# Redesigning an antibody Fv against an Smr domain-containing protein

The target was an Smr domain-containing protein from Eubacteriales, and the sequence used may represent just one domain of it. The binder was an antibody Fv of 223 residues.

Target sequence: MINRMDRVKRYGLDLSVDIHGMRAYAARCLLVQLLPLAARDRDAKVLIVIHGFHSGTVLRDMVRKELKSPFIKERRPGMTDGQTILVLNKKKQGPYL

Starting Fv: VH: EVQLVESGGGLVQPKGSLKLSCAASGFTFSDHSMNWVRQAPGKGLEWVARIFIEDDGYVTYYADSVKDRFTISRDDSQSMLYLQMNNLKTEDTAMYYCVRGDFNYWGQGTSVTVSS VL: DIQMTQSPASLSASVGETVTITCRASGNIGINLAWFQQKQGKSPQLLVYNVDILADGVPSRFSGSGSGTQYSLKINSLQPEDFGSYYCQHPNKSSTTFGGGTKLEIK

Predicted structure:
């Protein structure tokens, strides 16, 4: 298992993660690990996911349509087609964290 | 291979009309928003218009300089992007580029000259 | 609307030098900054997107940086093929703004 938290960056108050060129399984695993941490971040309101189109729409569709997480409140298109904005659910989640 | 090929440019008089086309291939056209970007001779780049995909309701946006004169449209079944330009002005003289919504792919451009 | 002020407008440098082009936004633009190269007579090509991610095929001597309102493109070990014009870009859902450009001339 490769830890890719080196792909996570902060821009002002928001967090970003660059999954472009990653295999869909690895990108999903990274996002599942990252989302609870992002939701607990004091300042972040969104996680900006940079997926691009290296594998066609596979990563975009995973982020926009397939990924399920209690830490996602809303999904929005990014400023370009190659990114997606995940609005974080900042509510306390009890046993799920 | 992603390709964007513009056509329909030419010489036109002020207040005239022109319709630009862009043929897309090498990717699923209906998955991508599309843009027109122009460049006047010897000048920088200026974004003109954007059209979103069907899932987003085909929403359109325009630069203030072209609003109400230009109309962006698309035909997903034929993988075509269009720009209808009406009431043309000399300031619209430029190379017009078809650009994919991630800005990673640009066509070669089609030249529009608006002159008396 | 966000305005992008790019500097310098022109720059001359020798092969092997390191150059930096800067772009200032009129407001906070966060991650939404890209860089393009345009060689004379050609279409623009994406170099860097989302501040610091290199587009495919772009040599590693190019790098982007910045945050907030101040952004830079750095070219290490300048090569003859790097001559041309450079543009920063702030993409937005409903509009897009380009900087005024920097013409890079190789001595």
């Amino acid at each position: 298992m490769i830890n890719r938290m080196d792909r996570v960056k902060r821009y002002g108050l928001d967090l970003s993660v660059d999954i472009h060129g990653m295999r869909a399984y690895a990108a999903r695993c990274l996002l599942v690990q990252l989302l609870p941490l992002a939701a607990r971040d004091r300042d972040a309101k969104v996680l900006i996911v940079i997926h691009g189109f290296h594998s066609g729409t596979v990563l975009r569709d995973m982020v926009r349509k397939e990924l399920k997480s209690p830490f996602i409140k809303e999904r929005r298109p990014g400023m370009t087609d190659g990114q997606t904005i995940l609005v974080l659910n900042k509510k306390k989640q009890g046993p799920y964290l | 291979e992603v390709q964007l090929v513009e056509s329909g440019g030419g010489l036109v008089q002020p207040k005239g009309s022109l319709k630009l086309s862009c043929a897309a291939s090498g990717f699923t056209f209906s998955d991508h928003s599309m843009n027109w970007v122009r460049q006047a001779p010897g000048k920088g780049l200026e974004w003109v218009a954007r059209i979103f995909i069907e899932d987003d309701g085909y929403v359109t946006y325009y630069a203030d300089s072209v609003k109400d004169r230009f109309t962006i449209s698309r035909d997903d079944s034929q993988s075509m992007l269009y720009l209808q330009m009406n009431n043309l002005k000399t300031e619209d003289t430029a190379m017009y580029y078809c650009v994919r919504g991630d800005f990673n792919y640009w066509g070669q451009g089609t030249s529009v000259t608006v002159s008396s | 609307d966000i305005q992008m002020t790019q500097s310098p407008a022109s720059l001359s440098a020798s092969v092997g030098e390191t150059v930096t082009i800067t772009c200032r936004a009129s407001g906070n633009i966060g991650i939404n900054l890209a860089w393009f190269q345009q060689k004379q007579g050609k279409s623009p090509q994406l170099l860097v997107y989302n501040v610091d991610i290199l587009a495919d095929g772009v040599p590693s001597r190019f790098s982007g940086s910045g945050s907030g309102t101040q952004y830079s493109l750095k070219i290490n070990s300048l090569q003859p093929e790097d001559f041309g014009s450079y543009y920063c870009q702030h993409p937005n859902k409903s509009s897009t703004t380009f900087g005024g450009g920097t013409k890079l001339e190789i001595k």

The site spanned strand residues such as K9, Y11, I50 and Q83, helix residues including T57 and R60, and loops carrying F53, H54 and the stretch from G78 to G82. Numbering is sequential along each chain, with no antibody scheme applied. Binder residues are marked VH or VL, and unmarked residues belong to the target.

Every structure and binding outcome here was predicted from a model of the interface, not measured. In each round, a script made substitutions in the baseline, meaning the best design so far, and the variant was compared with it.

## Round 1: VL D52N/D56H

With VL D52N/D56H, both in CDR-L2, predicted binding was much weaker. VL D52 had formed a salt bridge with K9 and a hydrogen bond with Y11, whereas the neutral asparagine only grazed them. VL H56 kept the aspartate's hydrogen bond and close contact with H54. The visible loss was at VL position 52, but each substitution removed a negative charge, and neither can be blamed alone.

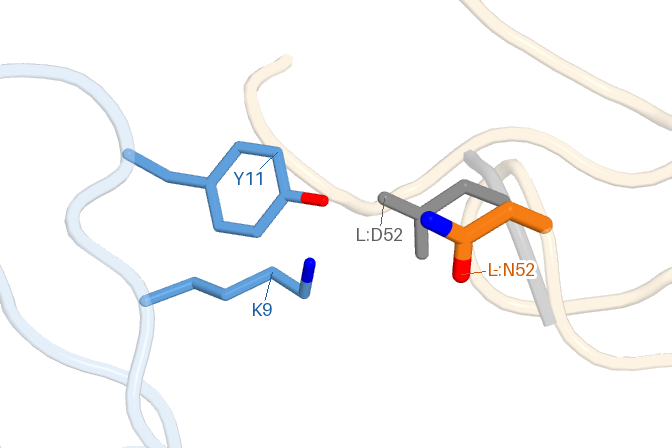
VL D52N beside K9 and Y11, with the old side chain in gray, the new one in orange and target residues in blue. The close-ups each come from a single predicted structure, whose polar contacts are dashed; only those that persist from model to model count as bonds in the text.

## Round 2: VH G101R

VH G101R, in CDR-H3, was predicted to diminish binding sharply. The glycine had made a backbone-to-backbone hydrogen bond with D81, and the variant could not be placed reliably on the target. Arginine might seem a natural partner for an aspartate, but such a close backbone approach probably left no room for a long side chain.

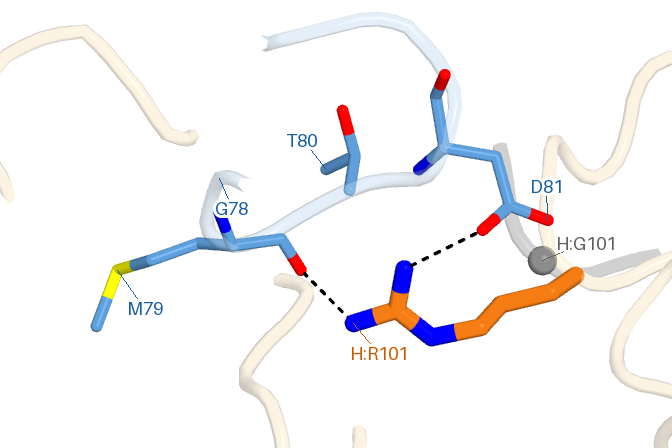
VH G101R with target residues G78, M79, T80 and D81.

## Round 3: VL G30Y

The modelled interaction got far weaker with VL G30Y in CDR-L1. The glycine had only brushed Y11, while the tyrosine rested against Y11 and G12, so the added contact does not explain the loss. The loop may have depended on glycine's backbone freedom, particularly since neighboring VL I31 lay against Y11, I48 and I50.

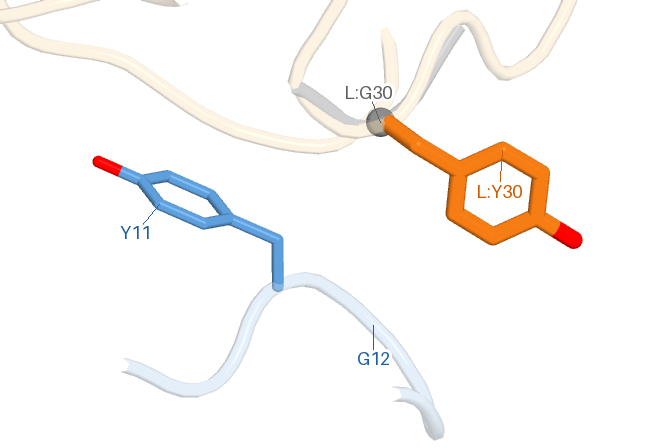
VL G30Y near target Y11 and G12.

## Round 4: VH S33G/VL I53L

Together, VH S33G in CDR-H1 and VL I53L in CDR-L2 were expected to reduce affinity greatly. VH S33 had hydrogen-bonded to D81 through both backbone and side chain, and glycine kept only the backbone bond. VH R50 also lost its salt bridge with D81 and its hydrogen bond to the M79 backbone.

The leucine lay against D18 and I50 as the isoleucine had, and a salt bridge appeared between VH D55 and K65. A loosened network around D81 is the likeliest explanation, although the pair was not separated.

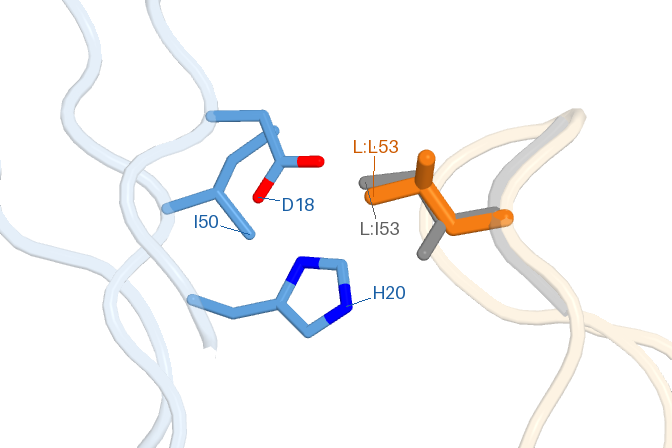
VL I53L among target D18, H20 and I50.

## Round 5: VH S33K/VL N92G

Predicted binding was weaker for VH S33K/VL N92G. The lysine kept the backbone hydrogen bond to D81 and lay alongside it, but formed no salt bridge. VH R50 again lost its bonds to M79 and D81, and VH G101 lost its backbone bond to D81. In CDR-L3, VL position 92 only skimmed M79 before and after. The pattern suggests that the small serine suited this crowded spot, though the VL substitution may have contributed.

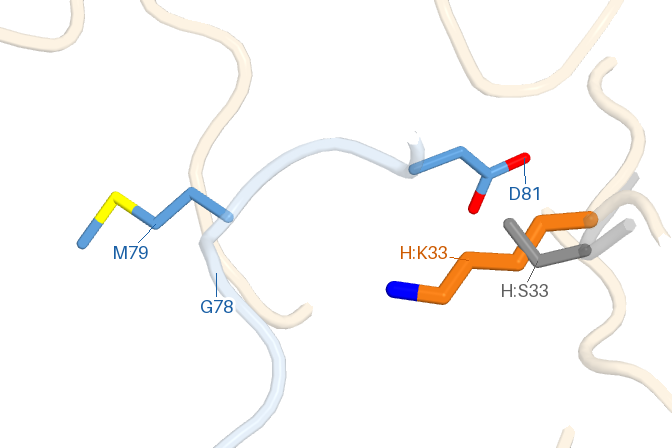
VH S33K with target G78, M79 and D81.

## Round 6: VH H32K/S33H

The CDR-H1 pair VH H32K/S33H was predicted to diminish binding severely. VH H32 had leaned against the F53 ring while VH S33 held D81. The variant had no dependable modelled position, so its contacts could not be read. Losing a ring beside F53 and adding bulk beside D81 were both plausible costs.

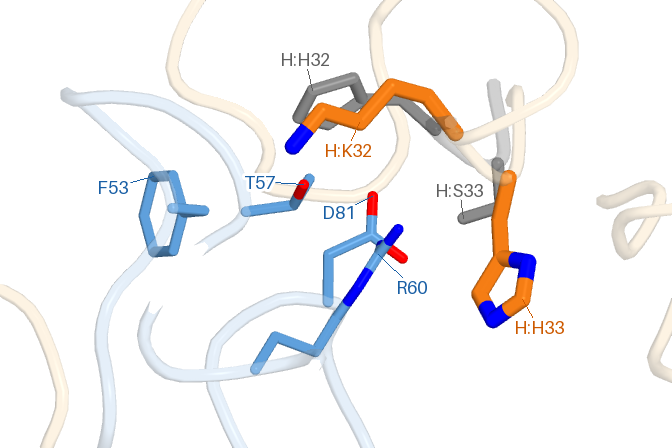
VH H32K/S33H with target F53, T57, R60 and D81.

## Round 7: VH D102W

VH D102W, in CDR-H3, made the modelled interaction much weaker. The aspartate had sat against F53, which might suggest an opening for an aromatic partner, yet the tryptophan variant had no trustworthy placement. Its large, mostly nonpolar ring may have been a poor fit so near the D81 loop.

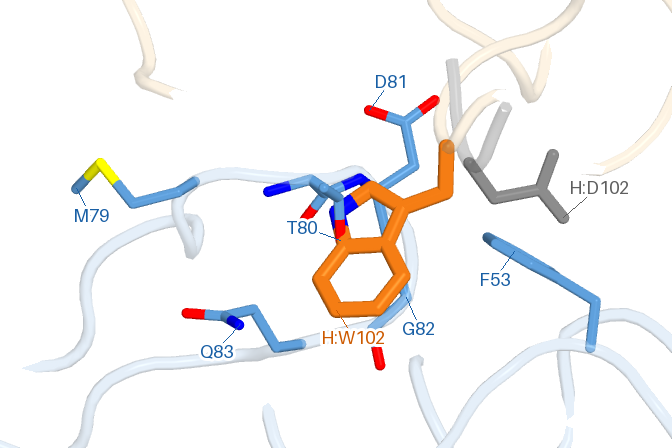
VH D102W laid onto the earlier design's pose, with target F53, M79, T80, D81, G82 and Q83.

## Round 8: VH D102L

Predicted binding also fell steeply with VH D102L. Leucine could in principle have taken over the contact with F53, but the binding arrangement was again uncertain. Because leucine is much smaller than tryptophan, size alone seems an insufficient explanation. The aspartate's polarity or charge may have helped shape CDR-H3.

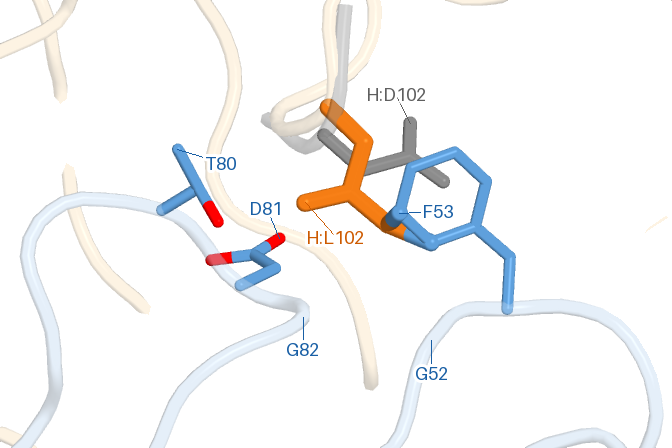
VH D102L with target G52, F53, T80, D81 and G82.

## Round 9: VL I53T

VL I53T was expected to reduce affinity. Isoleucine had fitted against D18 and I50, while the smaller, more polar threonine made only glancing contact with D18 and H20. VH D102 also lost its contact with F53, and the VH D55 salt bridge to K65 reappeared without making up the difference. The nonpolar bulk covering I50 was probably useful.

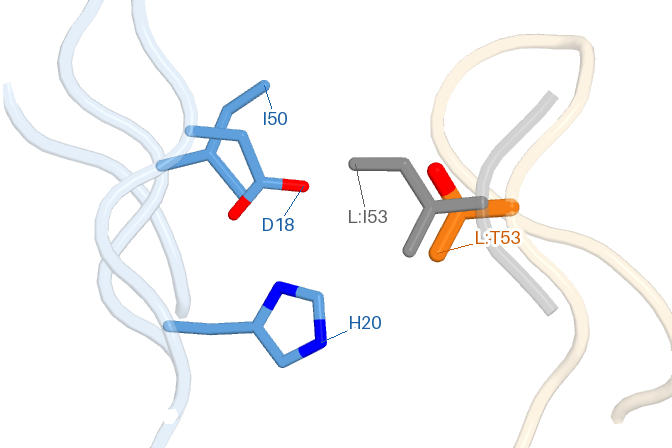
VL I53T near target D18, H20 and I50.

## Round 10: VH F103Y/VL N92T

The modelled interaction got stronger with VH F103Y in CDR-H3 and VL N92T in CDR-L3. The phenylalanine had scarcely reached T80, whereas tyrosine, longer by a hydroxyl group, settled against it. VL T92 remained at the fringe of M79, but its neighbor VL K93 now lay against that methionine, and VH D55 formed the salt bridge with K65.

Closer cover of M79 and T80 may explain the gain, which cannot be assigned to either substitution alone. Both were carried forward into the new baseline.

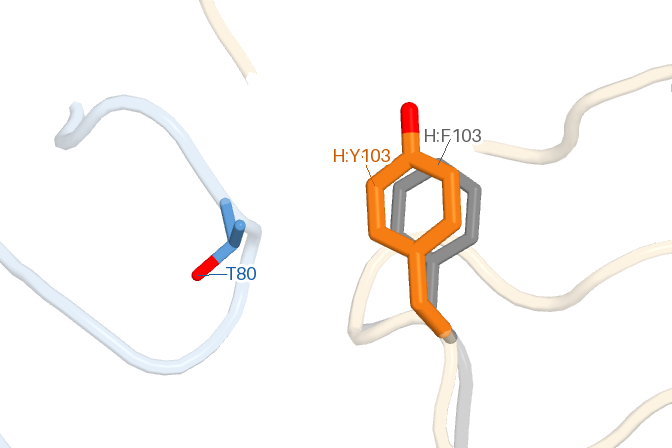
VH F103Y beside target T80.

## Round 11: VL D52S

VL D52S left predicted binding essentially unchanged. Serine replaced the salt bridge to K9 with a hydrogen bond and gave up the bond to Y11, while VH D55 lost its salt bridge with K65. A negative charge therefore seemed dispensable here, which cautions against attributing round 1 simply to the broken K9 salt bridge. The baseline kept its aspartate.

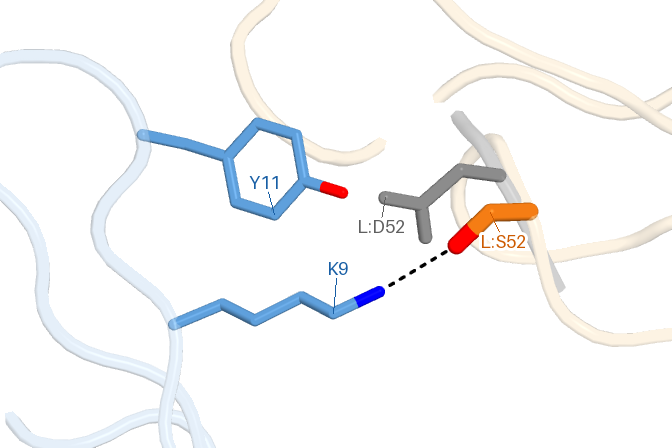
VL D52S with target K9 and Y11.

## Round 12: VH N104D

A large drop in affinity was expected from VH N104D in CDR-H3. The asparagine had no consistent target contact, while the aspartate touched H54 and hydrogen-bonded to it. However, VH D102 now pressed against D81 and bonded to its backbone, bringing like charges together.

The VH G101 bond to D81 disappeared, as did the contacts of VH Y103 with T80 and VL K93 with M79. The added charge apparently rearranged the loop at a cost well above the local gain.

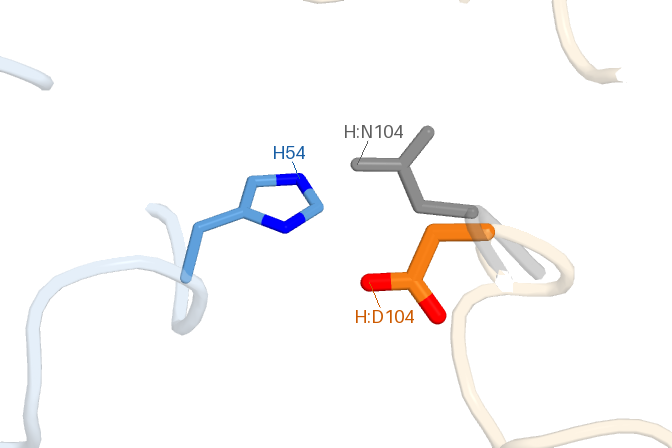
VH N104D next to target H54.

## Round 13: VH I53W

VH I53W, in CDR-H2, was predicted to diminish binding. The isoleucine had made no lasting contact with the target. Tryptophan reached D81, but VL K93 lost its contact with M79. A bulky ring may have been an unhelpful neighbor for a carboxylate that already had polar partners.

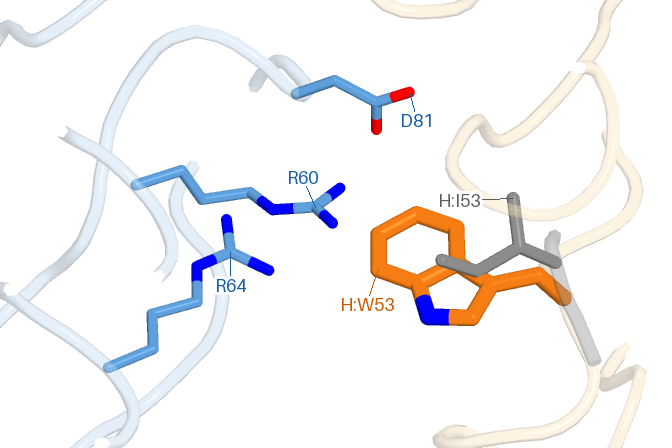
VH I53W with target R60, R64 and D81.

## Round 14: VL V51Y

VL V51Y, in CDR-L2, was predicted to boost binding. Like the valine, the tyrosine lay against Y11, but the surroundings changed. In the framework, VL S67 and VL G68 gained backbone hydrogen bonds to Y11, and VL Y71 came into contact with it. VL D52 gave up its own hydrogen bond to Y11.

The larger aromatic side chain seems to have helped seat Y11 in a more complete pocket. The substitution joined the baseline.

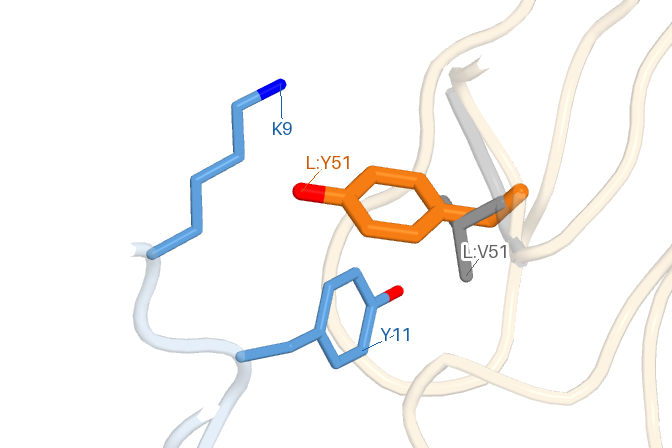
VL V51Y beside target K9 and Y11.

## Round 15: VH H32W/VL G30I

Predicted binding was far weaker with VH H32W in CDR-H1 and VL G30I in CDR-L1. The histidine had rested on F53, and the glycine had lightly brushed Y11 and D14. No reliable complex emerged for the variant. Both substitutions added bulk at positions changed in earlier unfavorable rounds, but their effects could not be separated.

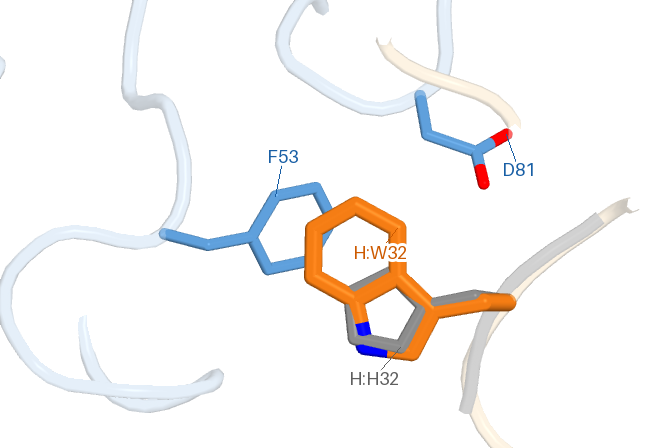
VH H32W laid onto the earlier design's pose, with target F53 and D81.

## The final design

The best design was the round 14 baseline, carrying VH F103Y and VL V51Y/N92T. Its predicted binding was stronger than that of the starting Fv, and its interface was modelled with confidence.

Final Fv: VH: EVQLVESGGGLVQPKGSLKLSCAASGFTFSDHSMNWVRQAPGKGLEWVARIFIEDDGYVTYYADSVKDRFTISRDDSQSMLYLQMNNLKTEDTAMYYCVRGDYNYWGQGTSVTVSS VL: DIQMTQSPASLSASVGETVTITCRASGNIGINLAWFQQKQGKSPQLLVYNYDILADGVPSRFSGSGSGTQYSLKINSLQPEDFGSYYCQHPTKSSTTFGGGTKLEIK

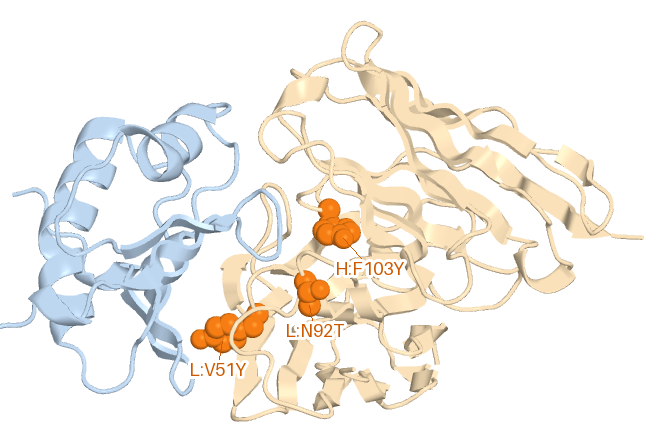
The whole final complex, with the target in pale blue, the binder in pale orange and side chains that differ from the start as orange spheres.

## What this target wants from a binder

Around D81, the predictions favored a compact polar network: glycine at VH 101, serine at VH 33 and arginine at VH 50. They favored covering adjacent M79 and T80 with VL N32, VL P91, VL K93 and VH Y103, the last tested only alongside VL T92. Histidine at VH 32 and aspartate at VH 102 remained the preferred neighbors of F53, and VH D31 paired with R60 throughout the successive baselines.

On the strands, the predictions favored an aromatic tyrosine at VL 51 against Y11, with nonpolar VL I31 and VL I53 over I50. VL N32 and VL N50 supplied hydrogen bonds to Q83. Facing K9, either aspartate or serine served at VL 52. The VH D55 salt bridge to K65 came and went without tracking the outcome.

The predictions argued against bulk at VL 30, VH 101 or VH 53, hydrophobic replacements at VH 102, and another negative charge at VH 104. Above all, they disfavored new contacts that came at the expense of the existing hold on M79, T80 and D81.